# Design review: nanobody variants against an archaeal pyridoxamine 5'-phosphate oxidase domain protein

The target is a pyridoxamine 5'-phosphate oxidase N-terminal domain-containing protein from Archaea.

Target sequence: MDSKIIKLFEEPNLVFIATIMKDGSPQLSPVWADFKDEHVLVNTAEGRIKHKNVLRDPRVAISVVNHNNPLDMTTIRGKVIDIIPDYEYKHANKLTKKYMGKEKYPFKQPGEKRIIFKILPEKVFVLPKLKMNQDC

Starting nanobody (VHH), numbered sequentially along the chain: EVQLVESGGGLVQPGRSLTLSCAASGINLGFFEMGWYRQAPGKQRELVAAIAGGRIIYADSVKGRFTISRDNAKNSIYLQMNSLRPEDTALYYCAAKGAPDTNYYYWGQGTQVTVSS

This is the structural model for those sequences.
């Protein structure tokens, strides 16, 4: 994976995931995510629409955009190859540190089980950057 | 500690403009879905406008009259309110949504906008 793309996931940029509904239509939702060992790791909860969708059809698309430059973006088509319980909120805490600078995930809900989609990228697209001469 | 501080509310005549500001601390607002909400007396709090990354949405009642914007360097969002009507009278709140797919929000204290003759 290109280091520029990995950097987009390491920085606290918002990530959007598209999953496939029962009728074949796309469902798009925002997620927190990072990148580890050649996989995109998306944190979510059991029972969300996106969770039901990937259990039925593991194909996904992912978009990440640099929060300071919307032309610096990447899209990925891939598959969810594993769904991992987020025991003790370890992944959620890591993401909380990234996005909020806090050590502990503050949004715990009674009975909610956090899970991780392990996503294998298959096709990657990067929007070309414009080079701008700032001298006048 | 996450804090959101609104300013810019006031009493104005119909057809006039106001600009609301919201300064954030404890988070970088560029990493969050940010929004303006309002609550009129006796009504439920409603979304006015939201911004997340490069995406902007507006309530139908304000499209064409209100503009949300973000200044990442100042860690602030703004609401330009043009062609104000009496029905825009409300307490306006700045909000930051917590993690996606949660209903947790950080709220400001609100700034009052009153539109009357």
């Amino acid at each position: 994976m290109d280091s520029k793309i990995i950097k987009l996931f390491e920085e606290p940029n918002l990530v959007f995931i598209a999953t496939i509904m029962k009728d074949g239509s796309p469902q798009l939702s925002p997620v927190w995510a990072d990148f580890k060992d050649e996989h995109v790791l998306v944190n979510t909860a059991e029972g969300r629409i996106k969770h039901k969708n990937v259990l039925r059809d593991p194909r996904v698309a992912i978009s990440v955009v640099n929060h300071n430059n919307p032309l610096d973006m990447t899209t990925i088509r891939g598959k969810v190859i594993d769904i991992i319980p987020d025991y003790e909120y370890k992944h959620a805490n890591k993401l909380t540190k990234k996005y909020m600078g806090k050590e502990k995930y503050p949004f715990k809900q009674p009975g909610e089980k956090r899970i991780i989609f392990k996503i294998l990228p298959e096709k990657v697209f990067v929007l070309p950057k414009l080079k701008m001469n700032q001298d006048c | 500690e996450v804090q959101l501080v609104e300013s810019g509310g006031g009493l104005v005549q119909p057809g006039r403009s106001l600009t609301l500001s919201c300064a954030a601390s404890g988070i970088n607002l560029g990493f969050f879905e940010m929004g303006w909400y309002r609550q009129a007396p006796g009504k439920q709090r409603e979304l006015v406008a939201a911004i997340a990354g490069g995406r902007i949405i507006y309530a139908d009642s304000v499209k064409g009259r209100f503009t949300i914007s973000r200044d990442n360097a100042k860690n602030s969002i703004y609401l330009q309110m043009n062609s104000l009507r009496p029905e825009d009278t409300a307490l306006y709140y700045c909000a930051a949504k917590g993690a996606p797919d949660t209903n947790y929000y950080y709220w400001g204290q609100g700034t009052q906008v009153t539109v009357s003759s």

All structures and outcomes here are computed predictions, and none has been tested by experiment.

## 1. Positions 32 and 100

The first step changes the binder's phenylalanine 32 to methionine in CDR1 and proline 100 to leucine in CDR3. The pair underperforms in silico, so the starting design remains the incumbent.

In that design, Phe32 rests against target Met100, and Pro100 fits against target Pro30, Val31 and Trp32. The variant cannot be placed reliably on the target. Both replacements are hydrophobic, which suggests that a ring's shape or rigidity matters at one or both positions.

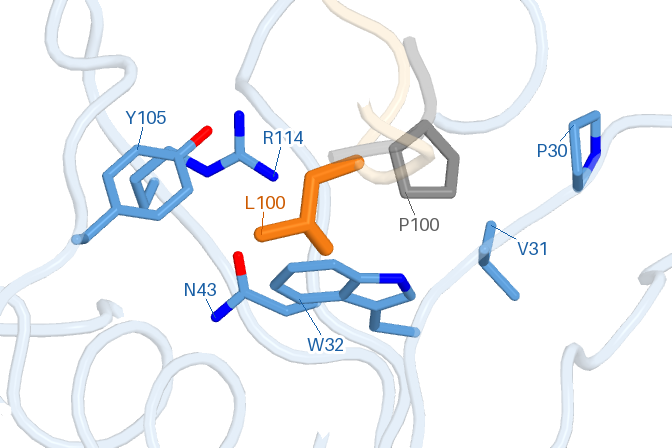
Proline 100 to leucine, with the old side chain in gray, the new one in orange, and target residues including Pro30, Val31 and Trp32 in blue. Here and below, any dashes link polar atoms that lie close in one sampled model; the description keeps to bonds found in a majority of the models.

## 2. Position 31

Changing phenylalanine 31 to leucine in CDR1 is predicted to strengthen binding greatly, and this variant becomes the incumbent.

Leucine meets the same target loop residues as phenylalanine, Pro12 and His67. The gains lie elsewhere: binder Phe32 now reaches target Trp32, and binder Ala99 reaches target Tyr105. The smaller side chain may preserve the local packing while letting both binder loops settle closer.

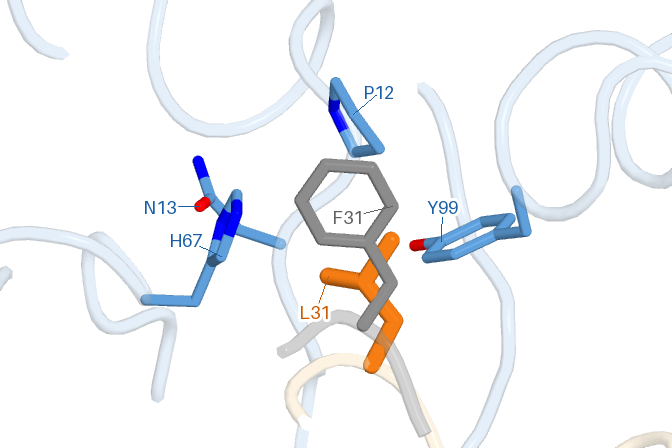
Phenylalanine 31 to leucine, beside target Pro12, Asn13 and His67.

## 3. Position 32

With phenylalanine 32 changed to histidine in CDR1, the modelled interface deteriorates. The incumbent stays.

Phe32 touches target Trp32 and Met100, whereas histidine keeps only Met100. Binder Ala99 also loses target Tyr105. A smaller, more polar ring seems less able to span this hydrophobic patch.

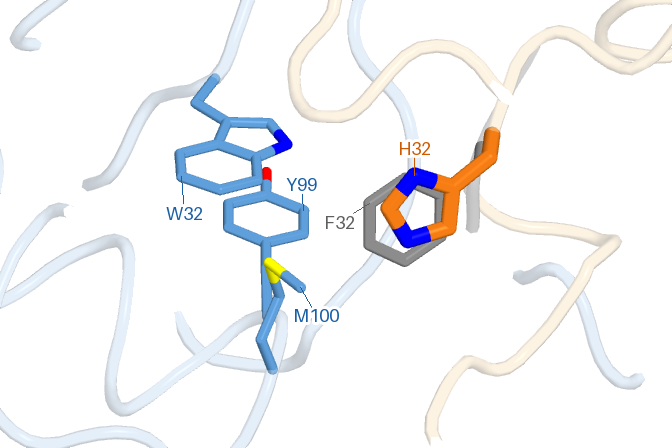
Phenylalanine 32 to histidine, with target Trp32, Tyr99 and Met100.

## 4. Positions 52 and 102

This step combines alanine 52 to tryptophan in CDR2 with threonine 102 to glutamine in CDR3. It underperforms the incumbent by a wide margin in silico, and neither change is kept.

Ala52 lies against Phe16 on a target strand, and Thr102 against Phe107 in a target loop. The variant has no dependable pose. Tryptophan may be too bulky, or glutamine may fit the aromatic ring less well than compact threonine, but the effects cannot be separated.

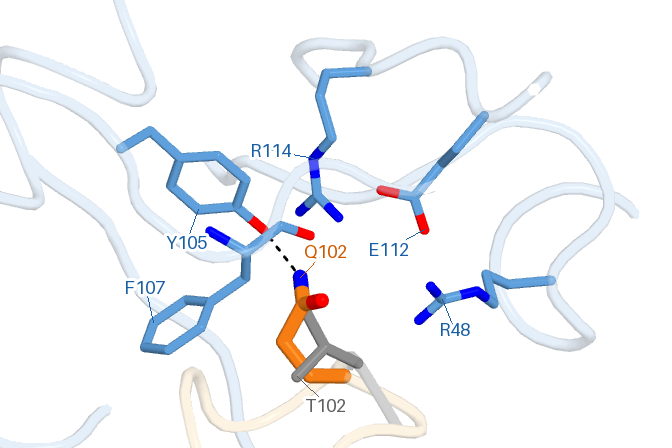
Threonine 102 to glutamine, near target Tyr105, Phe107 and Arg114.

## 5. Position 55

In CDR2, arginine 55 to tyrosine is predicted to weaken binding, leaving the incumbent in place.

Arg55 leans on target Phe16, while tyrosine finds no consistent partner. Aromatic rings can pack well together, but this rigid ring apparently cannot reach a suitable position from the CDR2 backbone.

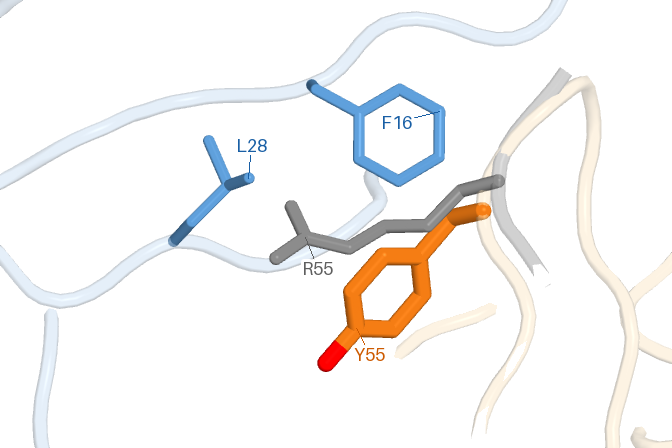
Arginine 55 to tyrosine, with target Phe16 and Leu28.

## 6. Positions 33 and 104

Glutamate 33 to alanine in CDR1 comes together with tyrosine 104 to valine in CDR3. The modelled interface deteriorates sharply, and both changes are dropped.

Glu33 only grazes target Pro30, while Tyr104 packs against target Phe107. No reliable arrangement emerges for the variant. Losing the broad tyrosine ring is a plausible cause, though Glu33 could also help shape the binder's loops.

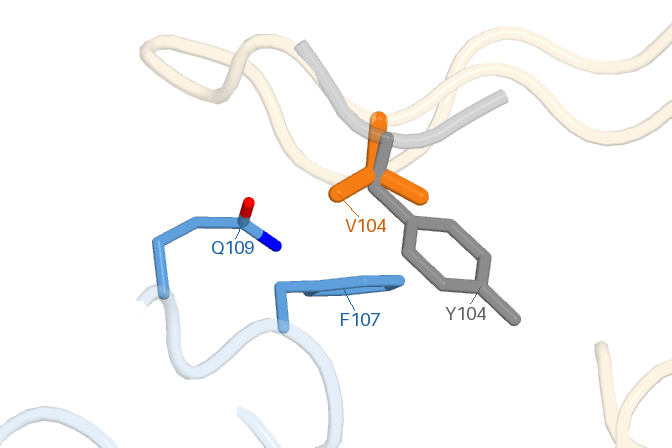
Tyrosine 104 to valine, beside target Phe107 and Gln109.

## 7. Position 99

A single CDR3 change, alanine 99 to phenylalanine, is predicted to weaken binding severely. The incumbent holds.

Ala99 nestles among target Trp32, Tyr105 and Phe107. With phenylalanine there, the binder's placement becomes uncertain. The likely reason is space: these rings accommodate a methyl group but may leave no room for another ring.

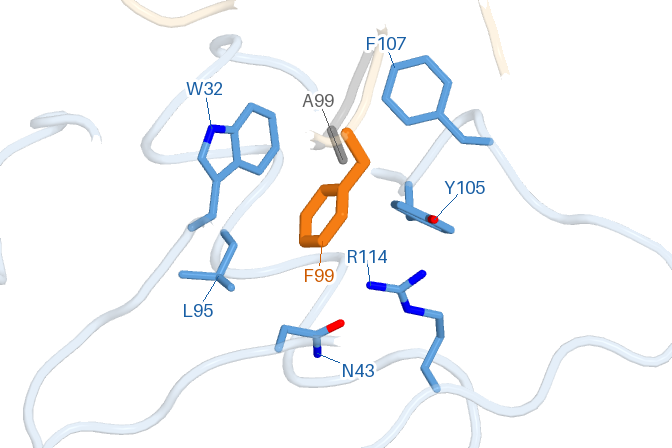
Alanine 99 to phenylalanine, among target residues including Trp32, Tyr105 and Phe107.

## 8. Positions 27 and 99

Here isoleucine 27 changes to phenylalanine in CDR1, and alanine 99 to isoleucine in CDR3. In silico the variant heavily underperforms the incumbent and is set aside.

Ile27 has only marginal contact with target Met100, while Ala99 occupies the target's aromatic cluster. Again there is no trustworthy pose. Crowding at position 99 would agree with step 7, although a contribution from position 27 cannot be excluded.

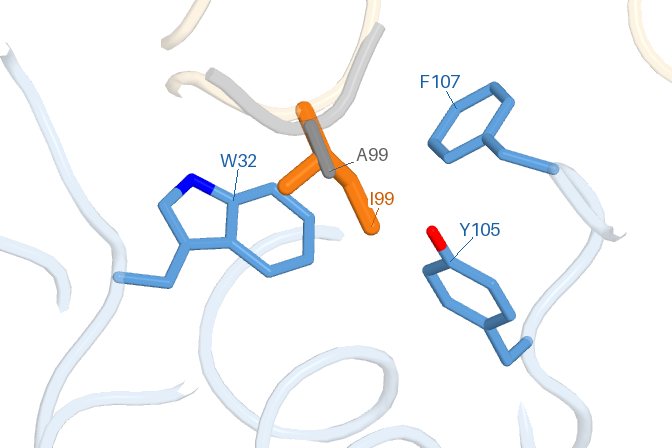
Alanine 99 to isoleucine, with target Trp32, Tyr105 and Phe107.

## 9. Position 55

When arginine 55 changes to isoleucine in CDR2, the modelled interface improves. The new incumbent carries Leu31 and Ile55.

Both side chains pack against target Phe16, so the contacts alone do not explain the gain. Isoleucine may offer the ring a compact nonpolar surface without arginine's charge or flexibility. Given tyrosine's result in step 5, shape probably counts as well as the removal of charge.

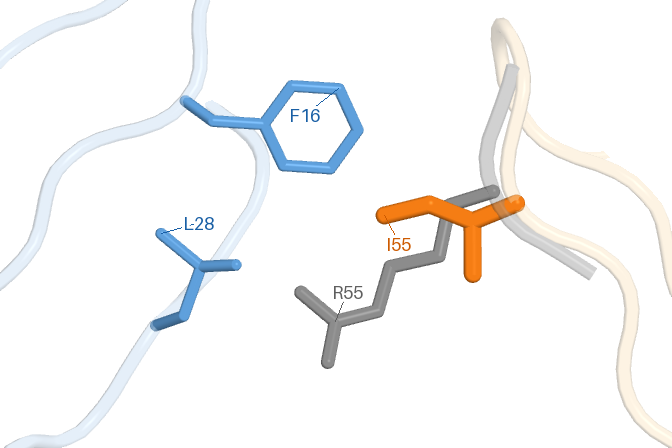
Arginine 55 to isoleucine, with target Phe16 and Leu28.

## 10. Positions 26 and 102

Glycine 26 to valine in CDR1 is paired with threonine 102 to arginine in CDR3. Together they are predicted to weaken binding greatly, so the incumbent is retained.

Gly26 has no lasting contact with the target, and Thr102 touches target Phe107. The variant yields no credible complex. Valine could restrict a backbone that needs glycine's freedom, or arginine could disturb the packing at Phe107. As in step 4, the effect of lengthening residue 102 is not isolated.

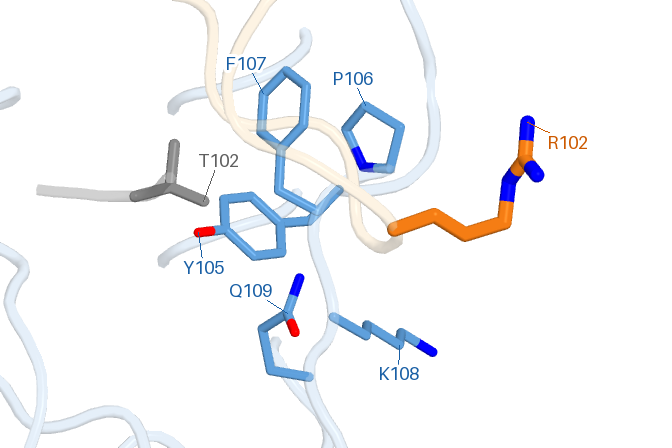
Threonine 102 to arginine, with the variant laid onto the incumbent's pose near target Tyr105, Pro106 and Phe107.

## 11. Position 100

Changing proline 100 to glycine in CDR3 makes the modelled interface deteriorate severely. Proline stays.

The proline ring lies against target Pro30, Val31 and Trp32, and the glycine variant has no well-defined position on the target. Glycine removes both a packing surface and a backbone restraint, and either loss could account for the result.

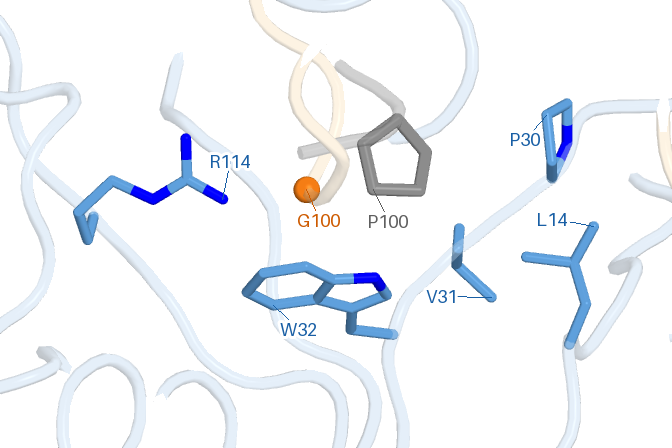
Proline 100 to glycine, superimposed on the incumbent's pose beside target Pro30, Val31 and Trp32.

## 12. Position 106

The CDR3 change tyrosine 106 to histidine strongly underperforms in silico and is not carried forward.

Tyr106 spans target Met100 and Phe107, but histidine reaches only Phe107. As at binder position 32, a smaller, more polar ring appears to cover a hydrophobic surface less well, though the lost contact may not explain so large a drop.

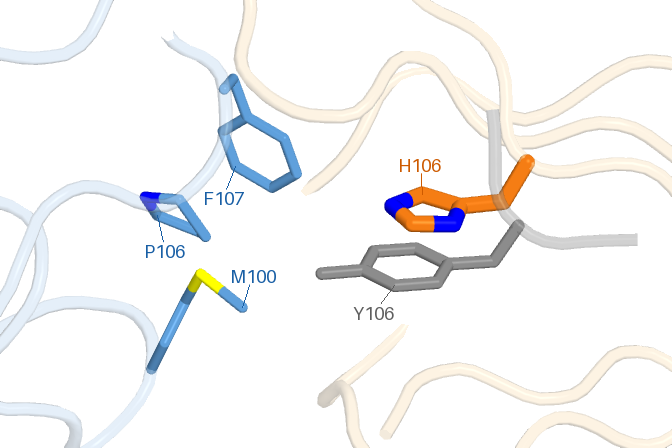
Tyrosine 106 to histidine, with target Met100, Pro106 and Phe107.

## 13. Position 100

Proline 100 to tyrosine, in CDR3, is predicted to weaken binding by a large margin. The incumbent is unchanged.

Proline's fit against target Pro30, Val31 and Trp32 gives way to an unresolved pose. Since both glycine and tyrosine fare poorly, the site probably depends on proline's compact shape and constrained backbone. The leucine variant in step 1 is consistent with this.

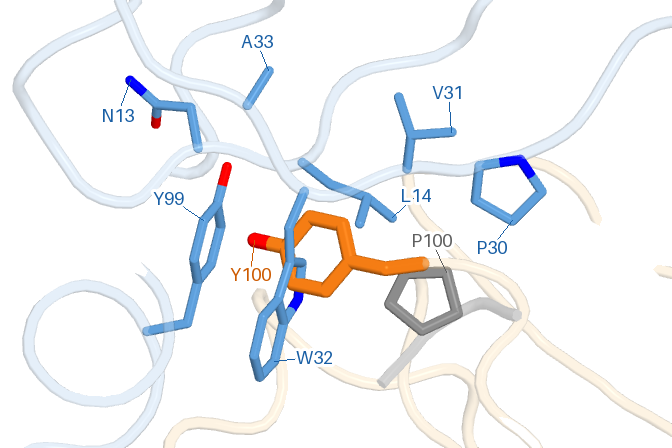
Proline 100 to tyrosine, overlaid on the incumbent's pose near target Leu14, Pro30, Val31 and Trp32.

## 14. Positions 101 and 104

This step changes aspartate 101 to asparagine and tyrosine 104 to methionine, both in CDR3. The modelled interface deteriorates greatly, and the incumbent stands.

Asp101 packs against and hydrogen-bonds to target Thr44, makes a backbone hydrogen bond with target Arg48, and forms a salt bridge with target Arg114. Asparagine keeps the Arg48 bond and makes one to target Lys50, but loses Thr44 and the salt bridge. Met104 still touches target Phe107, as tyrosine does, while binder Thr102 no longer reaches it. Removing a negative charge from this basic site is a likely cause, although methionine may share responsibility.

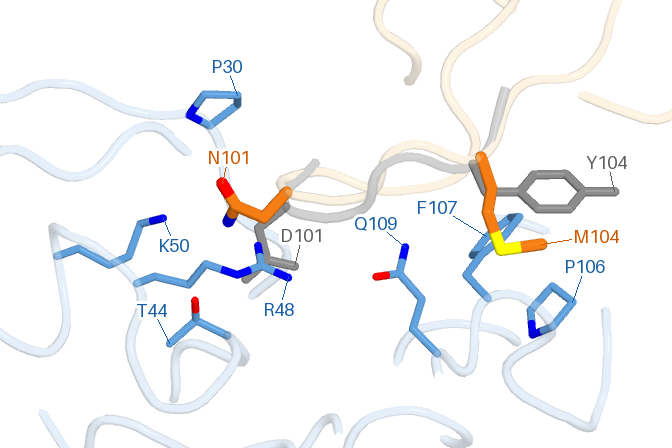
Aspartate 101 to asparagine and tyrosine 104 to methionine, with target residues including Thr44, Arg48, Lys50 and Phe107.

## 15. Positions 29 and 52

Leucine 29 to valine in CDR1 accompanies alanine 52 to leucine in CDR2. The variant outperforms the incumbent in silico, and both changes are kept.

Residue 29 makes no stable target contact in either form. Ala52 only brushes target Leu14 and Phe16 in the incumbent, whereas leucine packs against both and against target Pro30. Binder Leu31 also gains target Asn13. Better filling of the hydrophobic patch is a reasonable explanation, but Val29 may contribute by adjusting CDR1.

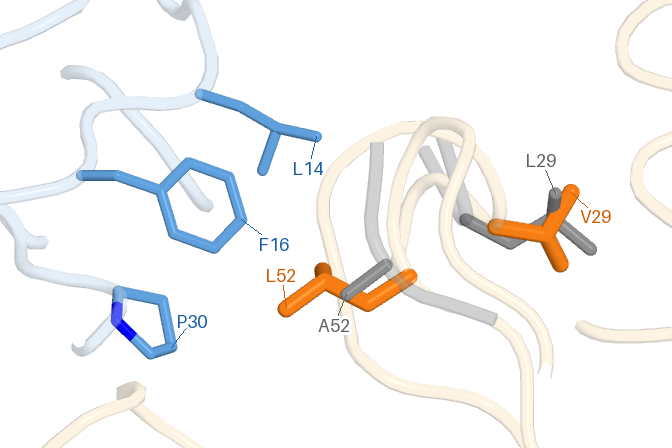
Alanine 52 to leucine and leucine 29 to valine, with target Leu14, Phe16 and Pro30.

## The resulting design

The best design overall is the variant from step 15, which differs from the start at Val29, Leu31, Leu52 and Ile55. It far outperforms the starting nanobody in silico, and its interface is predicted with confidence.

Final sequence: EVQLVESGGGLVQPGRSLTLSCAASGINVGLFEMGWYRQAPGKQRELVAAILGGIIIYADSVKGRFTISRDNAKNSIYLQMNSLRPEDTALYYCAAKGAPDTNYYYWGQGTQVTVSS

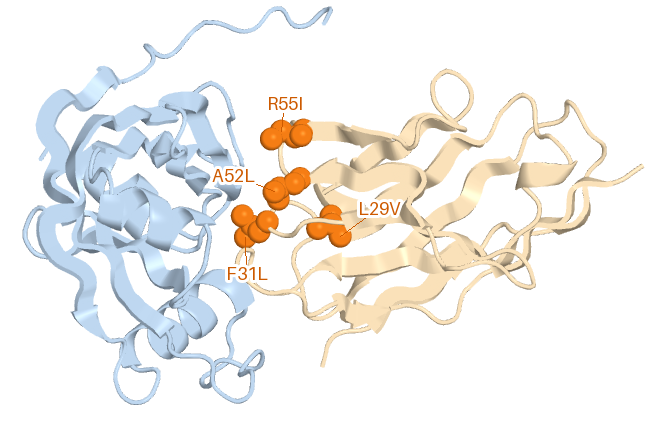
The final complex, with the target in pale blue, the binder in pale orange, and side chains that differ from the start as orange spheres.

## What the predictions favor for this target

In CDR3, the predictions favor a small Ala99 against target Trp32 and Phe107, followed by a rigid Pro100 against target Pro30, Val31 and Trp32. Binder Asp101 supplies a negative charge to target Lys50 and Arg114, along with hydrogen bonds to Thr44 and Arg48. Binder Thr102, Tyr104 and Tyr106 gather around target Phe107. Single changes support the preferences at 99, 100 and 106, while those at 101, 102 and 104 rest on paired changes and are less certain.

In CDR1, the favored residues are leucine at 31, against target Pro12, Asn13 and His67, and phenylalanine at 32, across target Trp32 and Met100. In CDR2, medium-sized aliphatic side chains suit the surface around target Phe16: isoleucine at 55 and, tested only alongside Val29, leucine at 52.

The predictions argue against bulk at binder position 99, replacing Pro100, histidine at 32 or 106, and tyrosine at 55. More tentatively, they disfavor tryptophan at 52, a neutral residue at 101, long polar side chains at 102, and losing the ring at 104.